A nanobody against an Acholeplasma S4 domain protein

A leucine near the end of the target's chain offered a hydrophobic foothold in a site made of strands and charged loops. The target was an RNA-binding S4 domain protein from Acholeplasma, possibly just one domain of it, and the binder was a 119-residue nanobody. Every structure and outcome here came from computational prediction, with no assay behind it.

Target sequence: MNEFKINGDHITISQLLKVLDYVVSGGETKYFLLENECLLNESPIYEKNKKIRVGDIVTINGKRFLMI

Starting nanobody: EVQLVESGGGLVQPGGSLTLSCAASGSISNFLILAWYRQAPGKKRELVAGINSDGRTGYMDSVKGRFTISRDNAKNSVYLQMNSLRAEDTAVYYCAAIRIEGGELEYYWGQGTLVTVSS

Numbering runs sequentially along each chain, without an antibody scheme. That leucine, target Leu66, lay against binder Leu32 and Ile33 of CDR1 (the first binding loop) and Ile98 and Leu105 of CDR3. Binder Asp54, Asp61 and Lys64 formed salt bridges with target Lys5, Lys51 and Asp9, respectively. A script chose the swaps, building each candidate on the incumbent, the best design so far.

The first candidate was p.Asn52Leu + p.Gly58Phe + p.Ile98Met + p.Gly103Val. Binder Asn52 had rested on target Ile68 and Ile98 on Leu66, while Gly58 grazed target Asp9 and Val54, and Gly103 grazed Met1. Introducing these swaps greatly lowered predicted affinity. No reliable pose emerged, perhaps because larger side chains lacked room at the glycine positions.

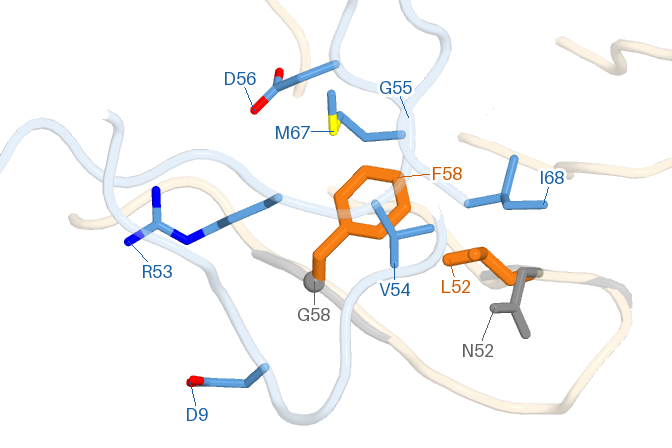
Binder p.Asn52Leu + p.Gly58Phe laid onto the earlier pose, with old side chains gray, new ones orange, and target residues, including Asp9, Val54 and Ile68, blue. Throughout, dashed lines are the polar contacts of just the one model drawn; a bond that most other predictions lack is treated as absent in the text.

Next came p.Ile100Val + p.Tyr107Asp in CDR3, where Ile100 had leaned on target Met1 and Glu3, and Tyr107 had brushed target Ile57. In this variant the modelled interaction was strengthened, and it became the incumbent. Val100 only skimmed target Asn2 and Glu3, but Asp107 formed a salt bridge with target Arg64, and binder Tyr37 gained a hydrogen bond to target Asn41. The polar gains may have outweighed the lost packing.

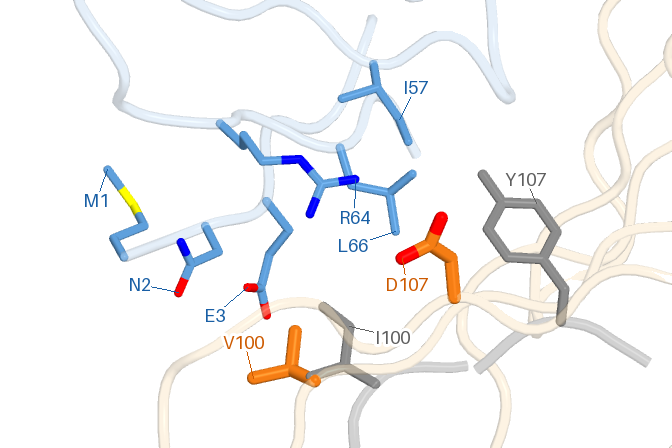
Binder p.Ile100Val + p.Tyr107Asp beside target Met1, Glu3, Ile57 and Arg64.

In p.Ile33Val + p.Leu105Ile, the old Ile33 had covered target Gly55, Leu66 and Ile68, and Leu105 had met target Asn2, Arg64 and Leu66. This candidate was predicted to bind far more loosely. It docked differently, with Val33 on target Leu66 and Ile105 on target Val54, suggesting that even conservative swaps could unsettle the packing in this background.

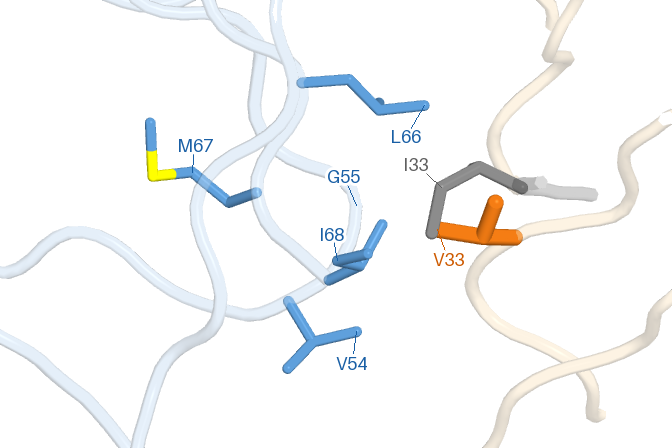
Binder p.Ile33Val beside target Gly55, Leu66 and Ile68.

The script then tried p.Leu32Glu + p.Asn52Leu + p.Arg56Leu + p.Gly103Leu. Binder Leu32 and Asn52 had touched target Leu66 and Ile68, respectively, Arg56 had hydrogen-bonded to the target backbone at Ile6 and Gly8, and Gly103 had grazed target Asn2. The set was expected to strongly disfavor complex formation. It gave no dependable pose; a charge beside Leu66 and the loss of polar side chains were plausible costs.

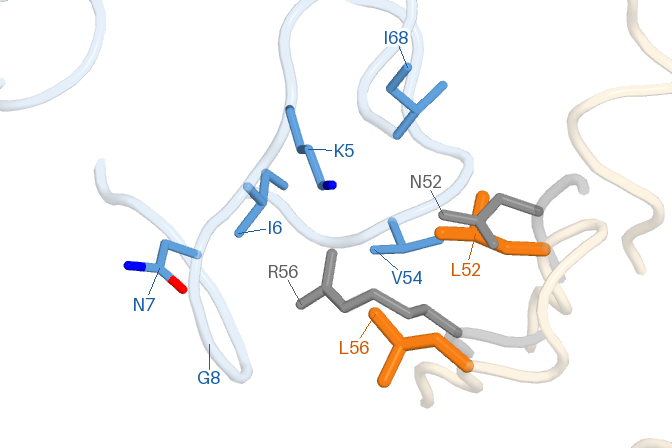
Binder p.Arg56Leu + p.Asn52Leu beside target Ile6, Gly8 and Ile68.

Another candidate combined p.Ile33Val + p.Arg56Gly + p.Tyr59Pro + p.Leu105Ile. Binder Ile33 and Leu105 had shared target Leu66, Arg56 had held the target backbone, and the backbone of Tyr59 had hydrogen-bonded to target Arg53. With these swaps, affinity was expected to increase, and all were carried forward. In a shifted pose, Val33 sat on target Val54, Gly55 and Ile68, Ile105 met target Met1 and Ile57, and Pro59 kept the Arg53 bond. Binder Val100 and the Gly103 backbone also engaged Met1. Since the swaps at 33 and 105 had fared badly as a pair, the CDR2 changes apparently accommodated them, perhaps by removing the long arginine and letting the binder resettle.

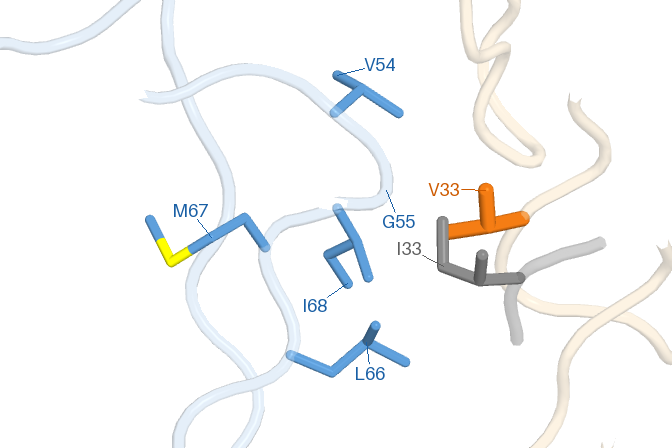
Binder p.Ile33Val beside target Val54, Gly55 and Ile68.

Before p.Leu32Gln + p.Ile98Leu, both binder residues had rested on target Leu66, with Leu32 also against target Glu3. This variant's affinity was estimated to be far below the incumbent's. The binder moved, leaving Gln32 just touching target Gly55 and Leu98 against target Glu42, Ile57 and Arg64. A polar residue at 32 may have loosened the hold on Leu66.

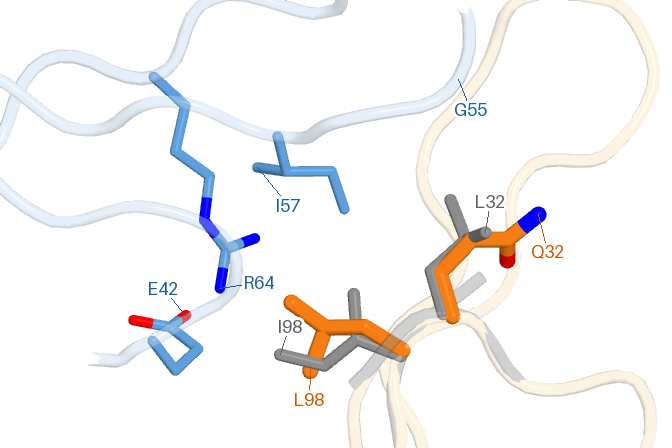
Binder p.Ile98Leu + p.Leu32Gln near target Glu42, Gly55, Ile57 and Arg64, with the old binder laid onto the new pose.

The set p.Leu32Asp + p.Val33Trp + p.Pro59Tyr + p.Ile105Gln altered the CDR1 pair over target Leu66 and Ile68, the proline bonded to target Arg53, and the isoleucine on target Met1 and Ile57. Introducing it sharply lowered computed affinity. No trustworthy pose remained, possibly because polar groups and a bulky indole suited these hydrophobic contacts poorly.

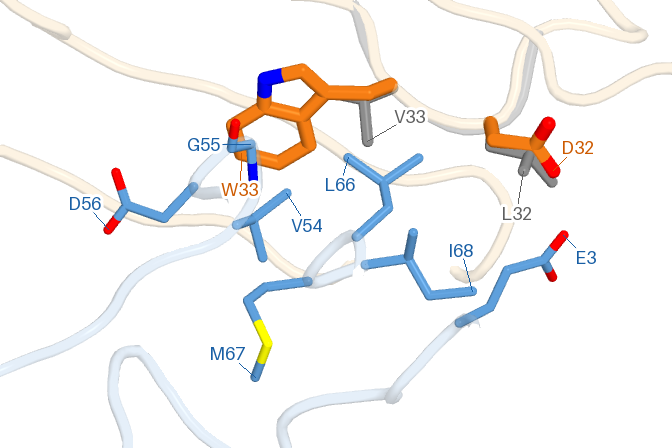
Binder p.Val33Trp + p.Leu32Asp on the earlier pose, near target Glu3, Gly55 and Leu66.

With p.Leu34Met + p.Asp107Tyr, neither old residue had a steady target contact, binder Asp107 having lost its salt bridge by then. In this variant the modelled interaction was greatly weakened, with no settled pose. The contacts did not explain why.

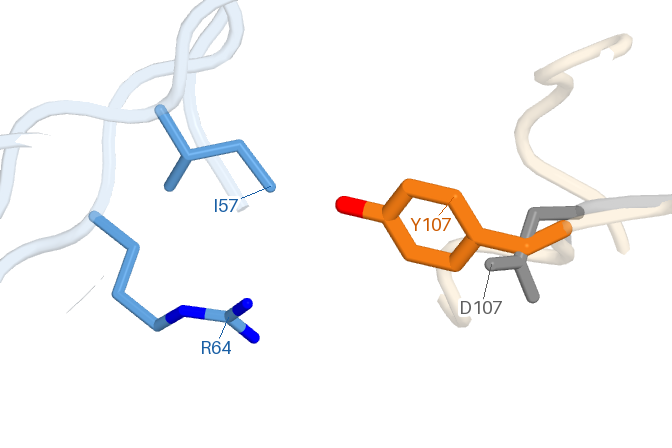
Binder p.Asp107Tyr on the earlier pose, near target Ile57 and Arg64.

The pair p.Leu34Met + p.Pro59Tyr changed the same noncontacting leucine and the proline bonded to target Arg53. It was predicted to bind more loosely. Tyr59 kept that backbone bond, but binder Val100 and Gly103 let go of target Met1, and Val33 traded target Val54 for Leu66. Whether those shifts caused the decline was unclear.

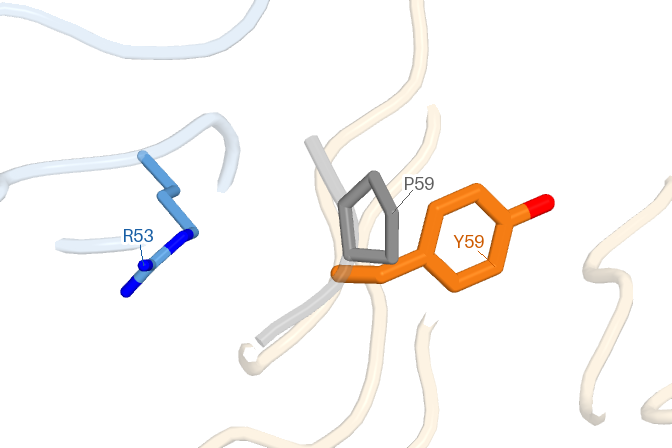
Binder p.Pro59Tyr beside target Arg53.

In p.Pro59Tyr + p.Glu101Arg, the same proline changed along with a CDR3 glutamate that had no lasting target contact. The prediction was that complex formation would be about unaffected, so the incumbent stayed. Arg101 found no steady partner, and Tyr59 kept the bond to target Arg53. The same Met1 contacts disappeared here too, hinting that binder Met34 had been the previous candidate's burden, though it was never tested alone.

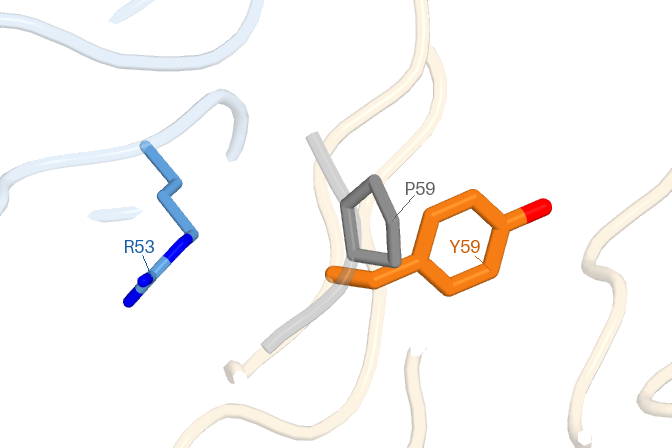
Binder p.Pro59Tyr with target Arg53.

Next was p.Gly58Asn + p.Val100Trp. Binder Gly58 had skimmed target Asp9 and Arg53, and Val100 had lain against target Met1. With these swaps, affinity was expected to fall steeply. The binder could not be placed reliably, and crowding at either position was a reasonable guess.

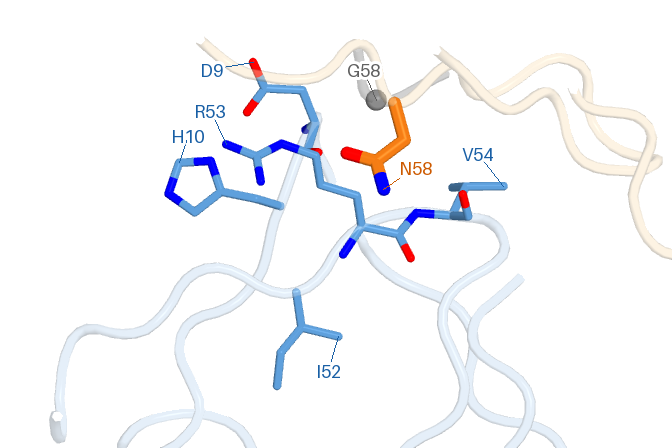
Binder p.Gly58Asn on the earlier pose, near target Asp9 and Arg53.

In CDR2, p.Gly50Ala + p.Asn52Tyr replaced a glycine grazing target Val54 and an asparagine resting on target Ile68. Affinity was estimated to be much lower than the incumbent's. No convincing pose appeared; both swaps added volume where space was probably scarce.

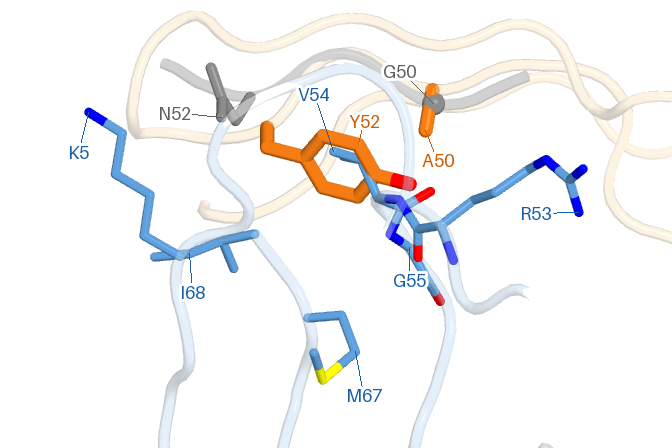
Binder p.Asn52Tyr + p.Gly50Ala on the earlier pose, near target Val54 and Ile68.

The candidate p.Leu32Gln + p.Gly50Asp + p.Ile51Gln + p.Ile98Leu followed. Binder Leu32 and Ile98 had covered target Leu66, while Gly50 and Ile51 had brushed target Val54. Introducing the swaps greatly reduced predicted affinity and left the pose uncertain. Stripping water from polar groups beside nonpolar target residues may have been too costly.

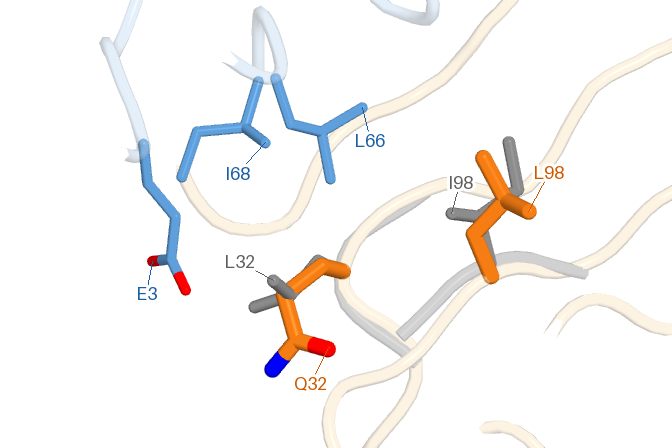
Binder p.Leu32Gln + p.Ile98Leu on the earlier pose, near target Glu3, Leu66 and Ile68.

Then p.Asp54Arg + p.Gly56Glu + p.Thr57Asn + p.Gly58Arg rewrote part of CDR2. Binder Asp54 had paired with target Lys5, and the others had lightly touched target Gly8, Asp9, Arg53 or Val54. The computed interaction was much weakened. In a different pose, Arg54 and Glu56 had no steady partners, Asn57 grazed target Ser43, and Arg58 met target Pro44 and Tyr46 and paired with Glu47. Reversing the charge facing Lys5 may have helped displace the binder.

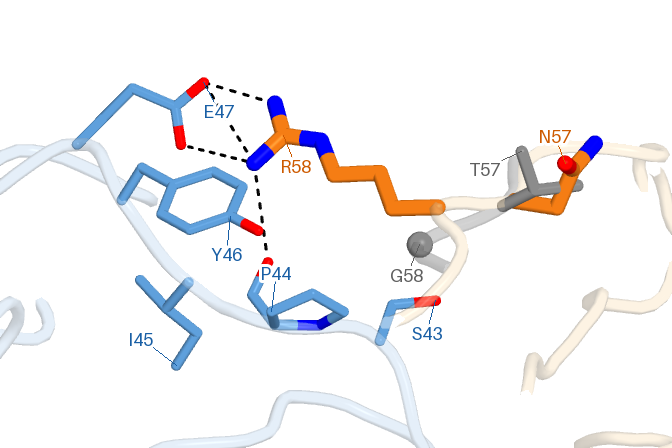
Binder p.Gly58Arg + p.Thr57Asn near target Ser43, Pro44, Tyr46 and Glu47, with the old binder laid onto the new pose.

The set p.Asp54Tyr + p.Thr57Ser + p.Gly58Trp + p.Val100Phe changed the partner of target Lys5, the residues skimming target Asp9, and the valine on target Met1. It was predicted to heavily disfavor complex formation. No clear pose formed, plausibly reflecting a lost salt bridge and added aromatic bulk.

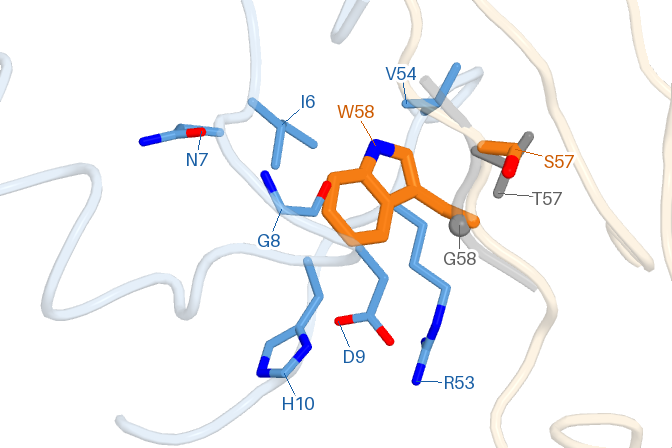
Binder p.Gly58Trp + p.Thr57Ser on the earlier pose, near target Gly8, Asp9 and Arg53.

Before p.Leu32Lys + p.Gly58Tyr, the leucine had pressed on target Glu3 and Leu66, and the glycine had grazed target Asp9 and Arg53. With this pair, affinity was expected to drop sharply. The binder docked differently, with Lys32 salt-bridged to target Asp56 and Tyr58 on target Ser43. These contacts apparently could not replace the earlier fit.

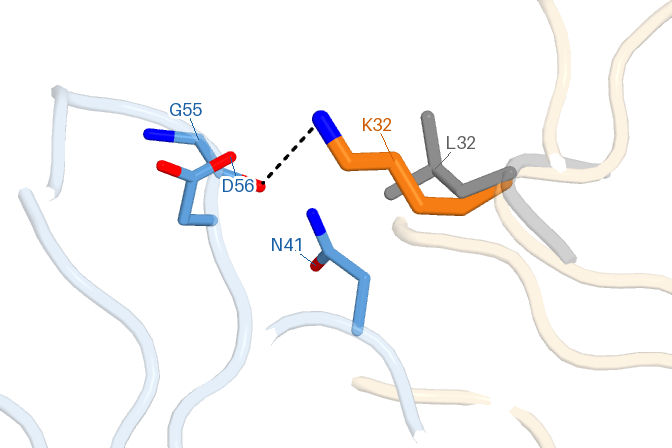
Binder p.Leu32Lys near target Asn41, Gly55 and Asp56, with the old binder laid onto the new pose.

In CDR3, p.Ile98Leu + p.Ile105Leu replaced one isoleucine on target Leu66 and another on target Met1 and Ile57. This candidate was predicted to bind more tightly and became the incumbent. Leu98 kept Leu66 and Leu105 kept Met1, while in the binder framework Tyr37 gained a hydrogen bond to the target Gly55 backbone and Leu47 regained target Asp56. Moving the side-chain branch points may have let the framework sit closer, though neither swap was isolated.

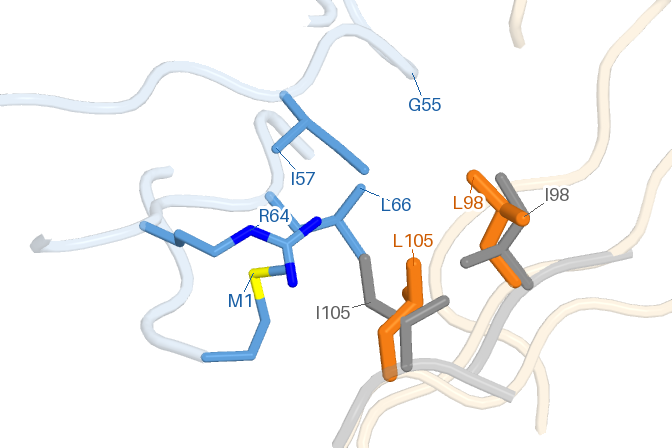
Binder p.Ile105Leu + p.Ile98Leu beside target Met1, Ile57 and Leu66.

The candidate p.Asn52Gln + p.Leu98Phe + p.Val100Phe + p.Leu105Ile changed the asparagine on target Ile68, the leucine on target Leu66, and the pair on target Met1. Its affinity was estimated to be far lower than the incumbent's. Yet Gln52 hydrogen-bonded to the target backbone at Ile6 and Ile68, Phe98 covered target Ile57 and Leu66, and Phe100 and Ile105 reached target Glu3. Binder Leu32, however, lost Glu3 and Leu66, so the larger CDR3 residues may have displaced a more valuable contact.

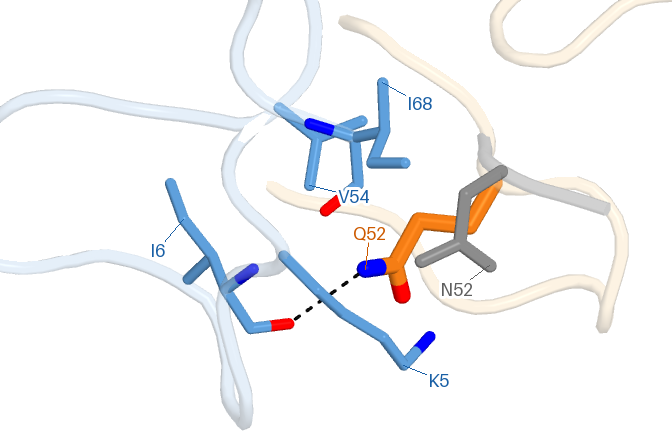
Binder p.Asn52Gln beside target Ile6, Val54 and Ile68.

The best design overall carried p.Ile33Val + p.Arg56Gly + p.Tyr59Pro + p.Ile98Leu + p.Ile100Val + p.Tyr107Asp, with position 105 back at leucine. It was predicted to bind far better than the starting nanobody, through a confidently modelled interface.

Final nanobody: EVQLVESGGGLVQPGGSLTLSCAASGSISNFLVLAWYRQAPGKKRELVAGINSDGGTGPMDSVKGRFTISRDNAKNSVYLQMNSLRAEDTAVYYCAALRVEGGELEDYWGQGTLVTVSS

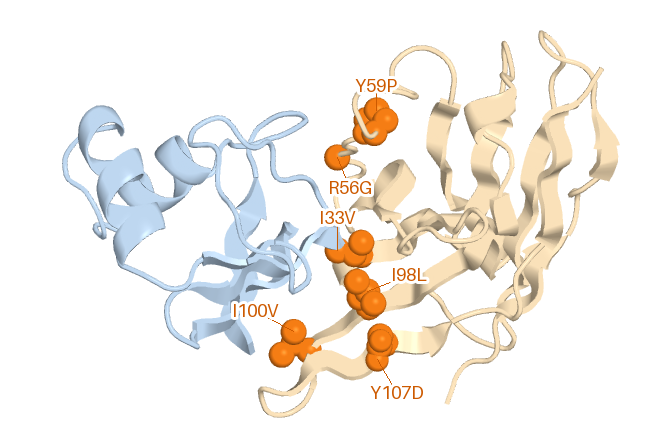
The whole final complex, with the target pale blue, the binder pale orange, and side chains that differ from the start as orange spheres.

For this target, the predictions favored modest aliphatic side chains over the strands: binder Leu32 and Leu98 on target Leu66, Val33 on target Val54, Gly55 and Ile68, and Val100 and Leu105 on target Met1. Around them, the favored design kept a compact Asn52 against target Ile68 and matched charges, with binder Asp54 facing target Lys5, Asp61 facing target Lys51 and Arg53, and Lys64 facing target Asp9. Hydrogen bonds involving backbone atoms tied binder Tyr37, Pro59 and Gly103 to target Gly55, Arg53 and Met1, respectively.

The predictions disfavored binders with a polar or charged residue at 32, methionine at 34, anything larger than glycine at 50 or 58, a replacement for Asn52 or Asp54, or an aromatic ring at 100. Because swaps always came in groups, these cautions remained inferences, and a swap's value could depend on the others made with it.